# Minibinder substitutions against a nucleotide modification associated domain-containing protein

Target, a nucleotide modification associated domain-containing protein from the Bacteroidota/Chlorobiota group: MSDRFFLCSTWPLCKTAGGRQAVLKSALPPFVNGMSRREPDLEHPRPAITASSRGRNFAPRLLPGDTVLYTTTKGRWGEVRAPHWRLLGALVVRETFGTHEAAARDYRQRGHRLPSNLVVDGNAPLPVPLTLHHGRLHTDEWDAVCRERAAACGAVAVCEAYAVDLFAPPVLTQDLMLAVFGTVPNTRTPPEISEAQADRLLDLARPASDWRRAA

Starting binder: MDDRIVDDAVELALELRRRYRSFTLAVHAVVEALRALDPEYRRYPRADLVKLARVVLYFLSTRTAEEVKEALRRTDPFDLYEEFIDRWIGGPR

Modelled complex:
Amino acid sequence: MSDRFFLCSTWPLCKTAGGRQAVLKSALPPFVNGMSRREPDLEHPRPAITASSRGRNFAPRLLPGDTVLYTTTKGRWGEVRAPHWRLLGALVVRETFGTHEAAARDYRQRGHRLPSNLVVDGNAPLPVPLTLHHGRLHTDEWDAVCRERAAACGAVAVCEAYAVDLFAPPVLTQDLMLAVFGTVPNTRTPPEISEAQADRLLDLARPASDWRRAA
Amino acid sequence: MDDRIVDDAVELALELRRRYRSFTLAVHAVVEALRALDPEYRRYPRADLVKLARVVLYFLSTRTAEEVKEALRRTDPFDLYEEFIDRWIGGPR
Repeated sequence: MSDRFFLCSTWPLCKTAGGRQAVLKSALPPFVNGMSRREPDLEHPRPAITASSRGRNFAPRLLPGDTVLYTTTKGRWGEVRAPHWRLLGALVVRETFGTHEAAARDYRQRGHRLPSNLVVDGNAPLPVPLTLHHGRLHTDEWDAVCRERAAACGAVAVCEAYAVDLFAPPVLTQDLMLAVFGTVPNTRTPPEISEAQADRLLDLARPASDWRRAA
Repeated sequence: MDDRIVDDAVELALELRRRYRSFTLAVHAVVEALRALDPEYRRYPRADLVKLARVVLYFLSTRTAEEVKEALRRTDPFDLYEEFIDRWIGGPR
């Protein structure tokens, strides 16, 4: 059982004008990932981390017991006018698979719906109006990219979700990021972080005490 | 929106927020509990129940149940939801 912690980021739906319209029109969580294959699908109780984001640099390295903290990419939201991040939640890896098909079989055997980022038969991508491309003409090109990425690297980490807030996630200021990490972390290759660093971020989460009971 | 469903949503949120590891999961639990509690509540679009649950759970993080109920008698939960989206996620205008 691994005890590692990683810091990763995702592009939230509400970051663009189109995505904000999708939030309003369809009552979507503002801070869900903005794409038709949500990476990860944080509304799901068992989100999957795939190689669709970061290719071979992240998902294949994950082991059961690893914890991945998710933030937004940098943006400006709410009353905080300075650029900042939002803490979206924590994912604890429970099981890993070498293909999307193997992961999908496990979800189905357990009677669970599939998260949107599994590229398998019977799991169509989300329609354009539910994505950051709201109001644009439909394009098949993006899902062709998703299929290509899944074929190139089929690694899937199936997780349990903790402290997820996609409506009003806590603010992570630049000062806080500097205080916790000594720098603003680069999440293109998600860095390993210490448990103490992870705990400092998760202390902001609502309700923070509940996620620790599950550990 | 009827004060009764608002009051029920507040009471359900108080109970259910303790059972779930995340705000997102608690929202869906409140929606399902409302729909199970009273057949008339199933006549609301699911999206409307989601908006109500989000507003209720958000305000309960800093307010008592009685404060939330009183606030929602004075202001329609859907108007608060739209104001929240505009102010909190739309960024500075």

All structures and effects on binding here are computed predictions, not measured results.

## The loop before helix 2

The first mutant carries p.Arg21Leu. Binder Arg21 lies against target Tyr162 and shares a backbone hydrogen bond with target Ala163. Predicted affinity annotation (p.Arg21Leu): decline from the starting design, which remains the running best. The mutant cannot be placed reliably on the target. A short, branched leucine may be unable to cover the tyrosine ring as arginine does.

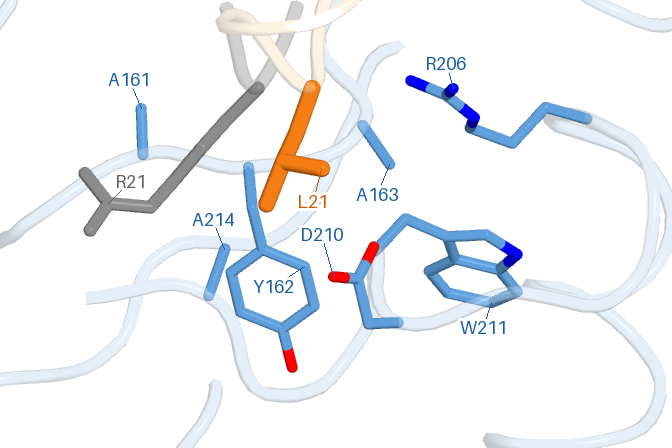
Close-up of p.Arg21Leu, with the old side chain in gray, the new one in orange, and target residues including Tyr162, Ala163 and Trp211 in blue. In every panel, a dashed line is a polar contact in that particular model; the description keeps to bonds found in a majority of the models.

The substitution p.Arg21Met replaces the same arginine beside target Tyr162 with a flexible, unbranched side chain. In terms of predicted binding, this is a step backward from the running best. Again no dependable pose emerges. Since neither hydrophobic replacement matches arginine, its flat, charged guanidinium group probably matters, and Arg21 stays.

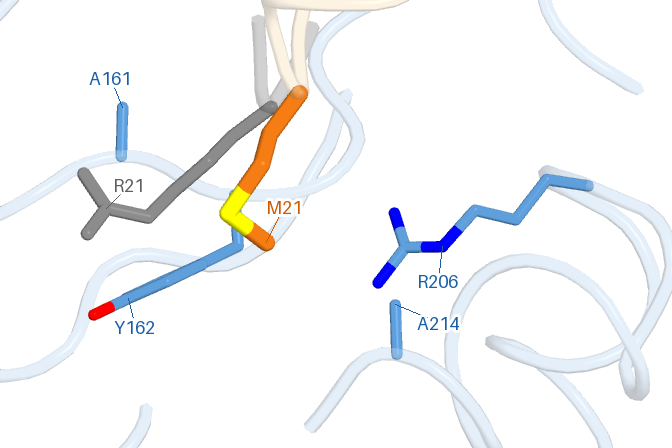
The site of p.Arg21Met, with target Ala161, Tyr162, Arg206 and Ala214.

## Helices 6 and 4

In binder helix 6, p.Gly90Asp adds an acidic side chain where glycine has no consistent contact with the target. After this substitution, the predicted affinity is about the same, and it is not carried forward. Asp90 finds no lasting partner either, which probably explains the tolerance. Nearby, binder Trp88 picks up a contact with target Arg86, to no evident benefit.

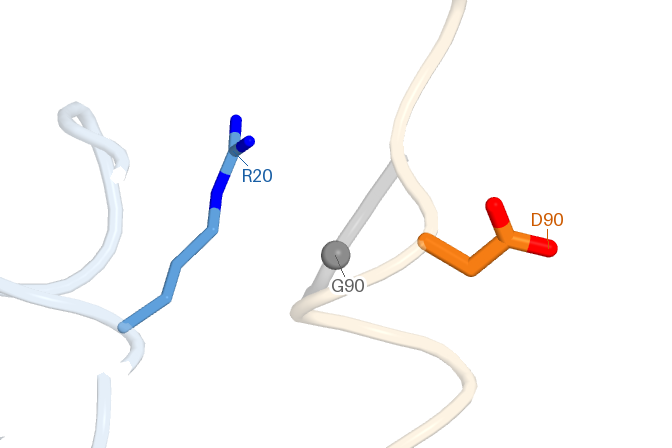
The site of p.Gly90Asp, with target Arg20.

The next mutant, p.Arg54Ile, alters helix 4, where binder Arg54 donates a hydrogen bond to the backbone of target Ala27 and rests against target Pro29 and Phe167. When it is introduced into the running best, modelled binding is left essentially unchanged. Ile54 retains only Phe167. Binder Thr24 gains contact with target Leu166, while binder Tyr58, Tyr81 and Arg87 lose their packing against target Ala168, Phe167 and Glu79, respectively. Nonpolar contact with Phe167 may be enough at this position, but the running best keeps Arg54.

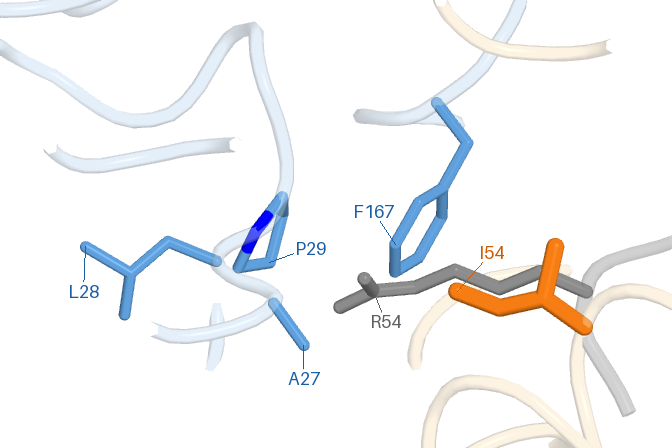
The site of p.Arg54Ile, with target Ala27, Leu28, Pro29 and Phe167.

## Along the target loop from Ala163 to Ala168

The substitution p.Ser22Ala removes the hydroxyl from binder Ser22, which sits just before helix 2 against target Ala163 and Val164. Predicted affinity annotation (p.Ser22Ala): decline from the running best, so serine stays. The mutant's position on the target is too uncertain to read contacts from. Serine often caps the start of a helix, and its hydroxyl may steady the neighboring binder backbone that pairs with this target loop.

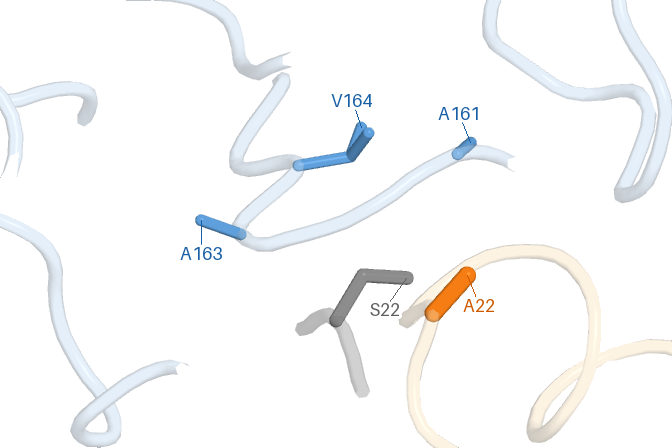
The site of p.Ser22Ala, with target Ala161, Ala163 and Val164.

In helix 6, p.Tyr81Glu exchanges a binder ring that touches target Phe167 for a carboxylate. In terms of computed binding, p.Tyr81Glu is a step backward, and it is dropped. No trustworthy bound arrangement is found. A likely cause is the cost of stripping water from a charged group beside a hydrophobic phenylalanine, together with the loss of the tyrosine's own packing.

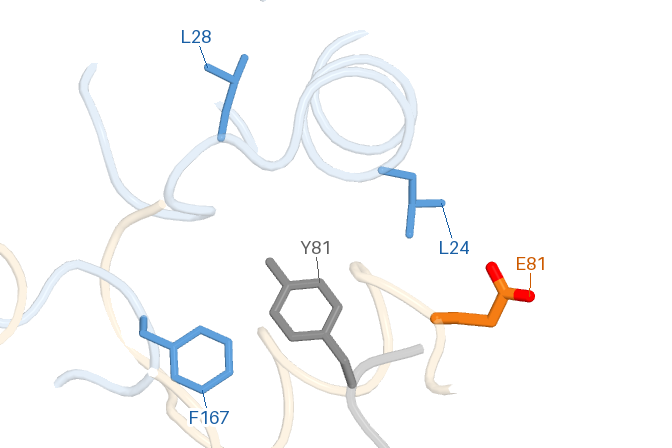
The p.Tyr81Glu mutant laid onto the earlier design's pose, with target Leu24, Leu28 and Phe167.

Further along that helix comes p.Trp88Ile. Binder Trp88 forms a backbone hydrogen bond with target Gly78, while its ring has no steady partner on the target. After p.Trp88Ile, the predicted affinity is far higher, and this mutant becomes the running best. Ile88 keeps the hydrogen bond and nestles against target Phe31, Phe167 and Ala168. Elsewhere, binder Tyr58 reaches target Arg206, and binder Ile89 loses touch with target Val23. The compact aliphatic side chain apparently fits a hydrophobic recess that the broad indole cannot enter.

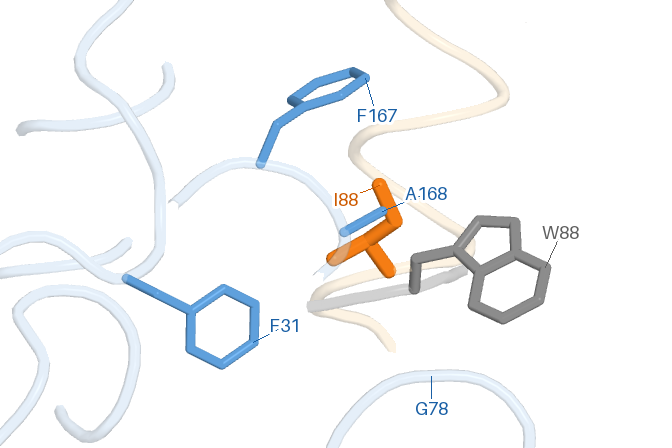
The site of p.Trp88Ile, with target Phe31, Gly78, Phe167 and Ala168.

## The binder's C terminus

The substitution p.Arg93Asn neutralizes the side chain of binder Arg93, which lies against the like-charged target Arg20. When it is introduced into the running best, predicted binding is left essentially unchanged, and Arg93 is retained. Asn93 has no persistent contact with the target. Relief of repulsion may offset the lost packing, or the end of the chain may simply contribute little.

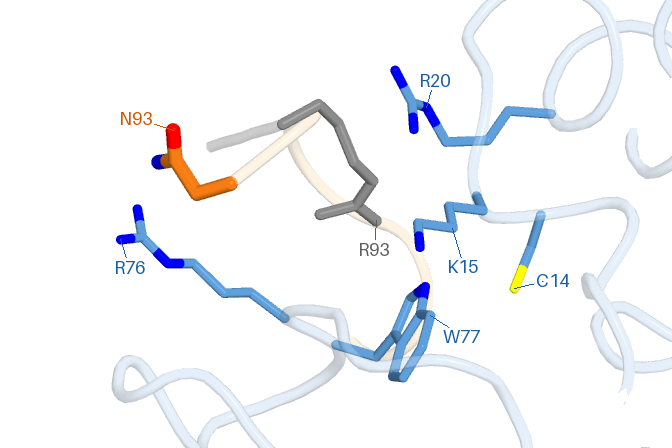
The site of p.Arg93Asn, with target Cys14, Lys15, Arg20, Arg76 and Trp77.

## The start of helix 2

With p.Ser22Trp, a large aromatic group replaces the binder serine beside target Ala163 and Val164. Predicted affinity annotation (p.Ser22Trp): steep decline from the running best. The mutant has no well-defined pose and is set aside. Tryptophan probably crowds a spot where the two backbones run close together. Taken with the alanine result, this suggests that both small size and the hydroxyl count.

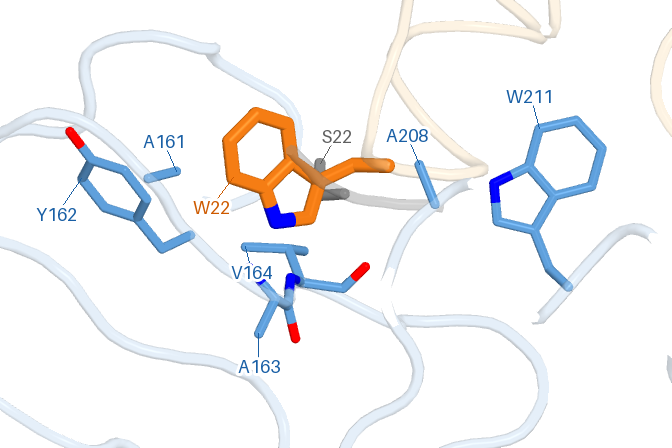
The site of p.Ser22Trp, with target residues including Tyr162, Ala163, Val164 and Trp211.

The next mutant carries p.Thr24Ile. Binder Thr24 touches target Glu43 and Val164, pairs with Val164 backbone to backbone, and hydrogen-bonds to the backbone of target Leu166. In terms of modelled binding, p.Thr24Ile is a large step backward, so threonine stays. The prediction does not settle on a bound position. Isoleucine is β-branched like threonine but is larger and lacks the hydroxyl, so it plausibly leaves the Leu166 backbone without a partner in a tight space.

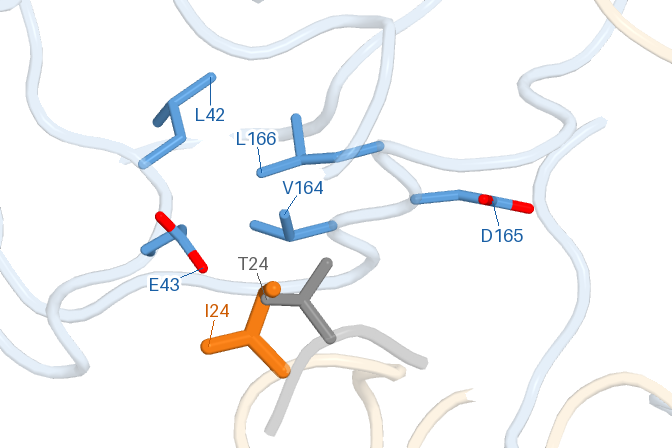
The site of p.Thr24Ile, with target Leu42, Glu43, Val164, Asp165 and Leu166.

## Around target Arg206 and Glu79

In helix 4, p.Ser61Arg lengthens binder Ser61, which only grazes target Arg206. After this substitution, the expected affinity is higher, and Arg61 joins Ile88 in the running best. The arginine forms a salt bridge with target Asp165. Binder Ile89 also gains target Phe31, while binder Arg54 and Tyr58 lose contact with target Pro29 and Arg206, respectively. The gain likely comes from a positive side chain long enough to reach an acid that serine cannot.

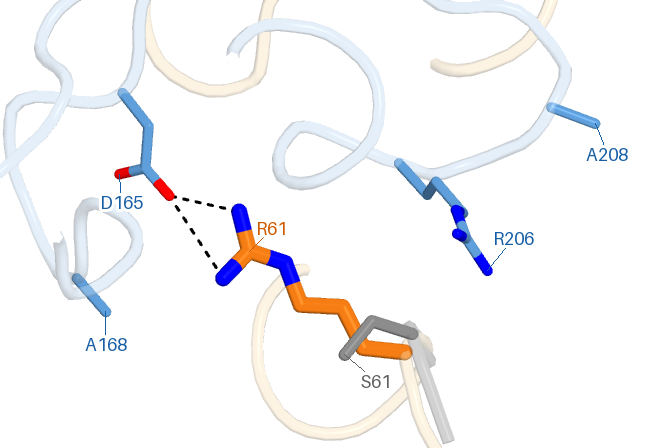
The site of p.Ser61Arg, with target Asp165, Ala168, Arg206 and Ala208.

The substitution p.Arg87Glu reverses a charge in helix 6, where binder Arg87 now makes only glancing contact with target Gly78 and Glu79. When it is introduced into the running best, predicted binding is greatly weakened, and it is not kept. There is no reliable pose to inspect, but repulsion from Glu79, which forms a salt bridge with Arg87 in the starting design, is a reasonable explanation. Charges can act at a distance even where direct contact is slight.

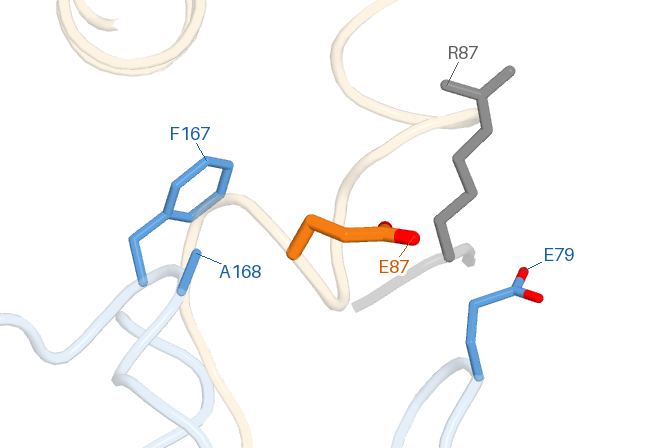
The p.Arg87Glu mutant laid onto the earlier design's pose, with target Glu79, Phe167 and Ala168.

Back in helix 4, p.Arg61His replaces the binder arginine paired with target Asp165. Predicted affinity annotation (p.Arg61His): decline from the running best, which keeps Arg61. His61 hydrogen-bonds to target Arg206 and lies against it and Ala208, but the salt bridge is gone, as is the packing of binder Thr24 against target Val164. Histidine is shorter and mostly neutral, so, like serine, it presumably cannot supply the charge pairing.

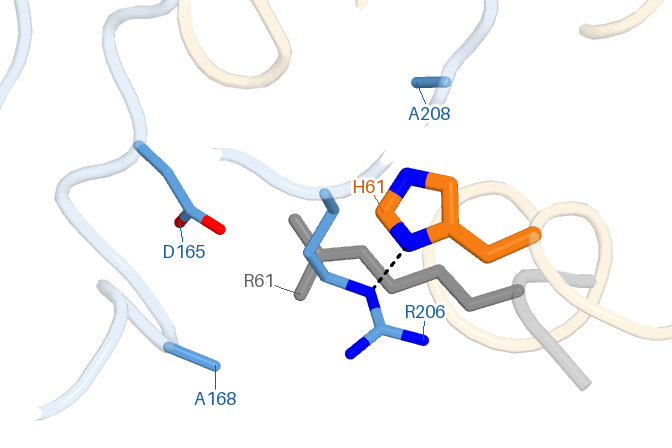
The site of p.Arg61His, with target Asp165, Ala168, Arg206 and Ala208.

## Around target Phe167 and Ala27

The substitution p.Phe84Ile changes a helix 6 residue of the binder whose ring meets target Phe167. In terms of predicted binding, it is an improvement, and Ile84 enters the running best. The isoleucine still touches Phe167, and binder Arg54 regains target Pro29. The contacts change too little to explain the gain fully, though a smaller side chain may let the helices settle more snugly around Phe167.

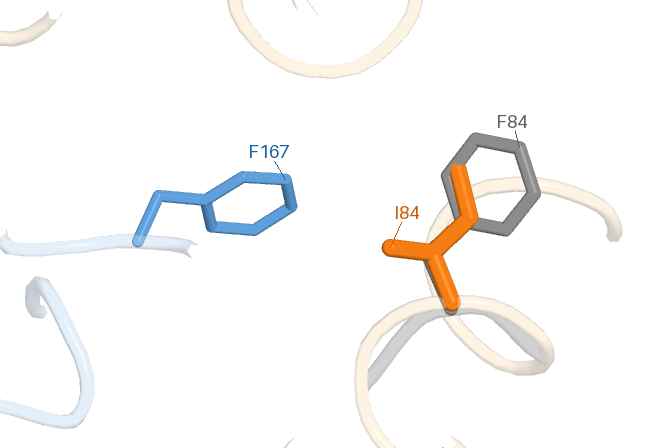
The site of p.Phe84Ile, with target Phe167.

One helical turn away, p.Ile88Tyr replaces the binder isoleucine that contacts target Phe31, Phe167 and Ala168 and shares a backbone hydrogen bond with Gly78. After p.Ile88Tyr, the computed affinity is far lower, so isoleucine stays. Of those partners Tyr88 keeps only Ala168, and it makes a backbone hydrogen bond to target Arg86 instead. Binder Arg21, Arg54 and Tyr58 also part from target Trp211, Pro29 and Phe167, respectively. As with tryptophan, an aromatic ring seems too bulky for this recess.

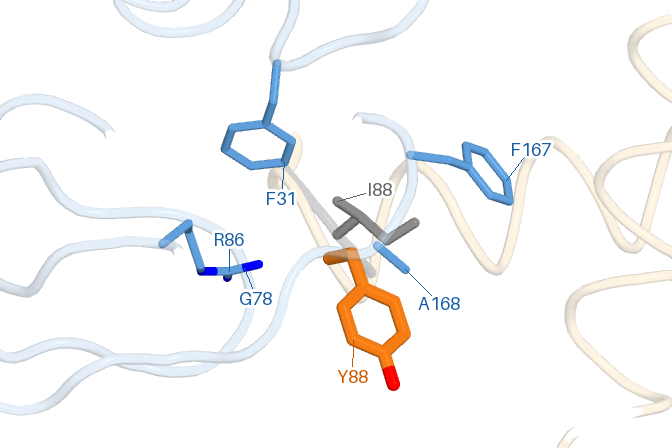
The site of p.Ile88Tyr, with target Phe31, Gly78, Arg86, Phe167 and Ala168.

In helix 4, p.Ala47Ser adds a hydroxyl to binder Ala47, which just brushes target Ala27. When it is introduced into the running best, modelled binding is left essentially unchanged, and alanine is retained. Ser47 makes the same faint contact, suggesting that either small residue can sit at this edge of the interface.

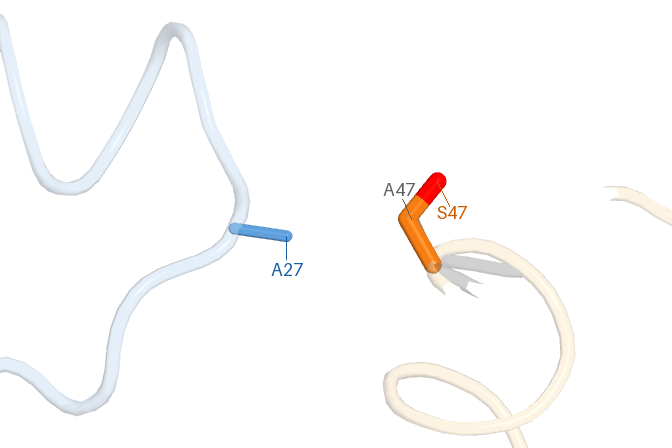
The site of p.Ala47Ser, with target Ala27.

## The whole interface

The best design overall carries p.Ser61Arg, p.Phe84Ile and p.Trp88Ile, and is predicted to bind far better than the starting design.

Its sequence: MDDRIVDDAVELALELRRRYRSFTLAVHAVVEALRALDPEYRRYPRADLVKLARVVLYFLRTRTAEEVKEALRRTDPFDLYEEIIDRIIGGPR

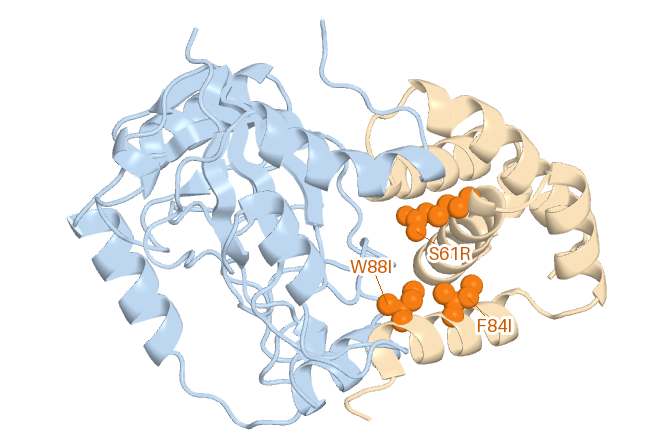
The final complex, with the target in pale blue, the binder in pale orange, and side chains that differ from the start as orange spheres.

The predictions favor a binder that surrounds target Phe167 with nonpolar surface, supplied here by binder Phe23, Arg54, Tyr58, Tyr81, Ile84, Ile85 and Ile88. Binder Ile85, Ile88 and Ile89 extend this patch toward target Pro30 and Phe31. Fit appears to count for more than bulk: isoleucine is preferred to phenylalanine at binder position 84, and strongly preferred to tryptophan or tyrosine at 88.

They also favor keeping binder residues 21 to 24 paired with the backbone of target Ala163 and Val164, with arginine at 21 and the small hydroxyl-bearing serine and threonine at 22 and 24. A long, positive side chain suits binder position 61, opposite target Asp165, and arginine suits 87, near target Glu79.

The binder changes to avoid, by these predictions, are hydrophobic replacements at 21, 22 and 24, glutamate at 81 or 87, a short neutral residue at 61, and an aromatic ring at 88. Positions 47, 54, 90 and 93 tolerate the substitution tried at each, with no expected gain in binding.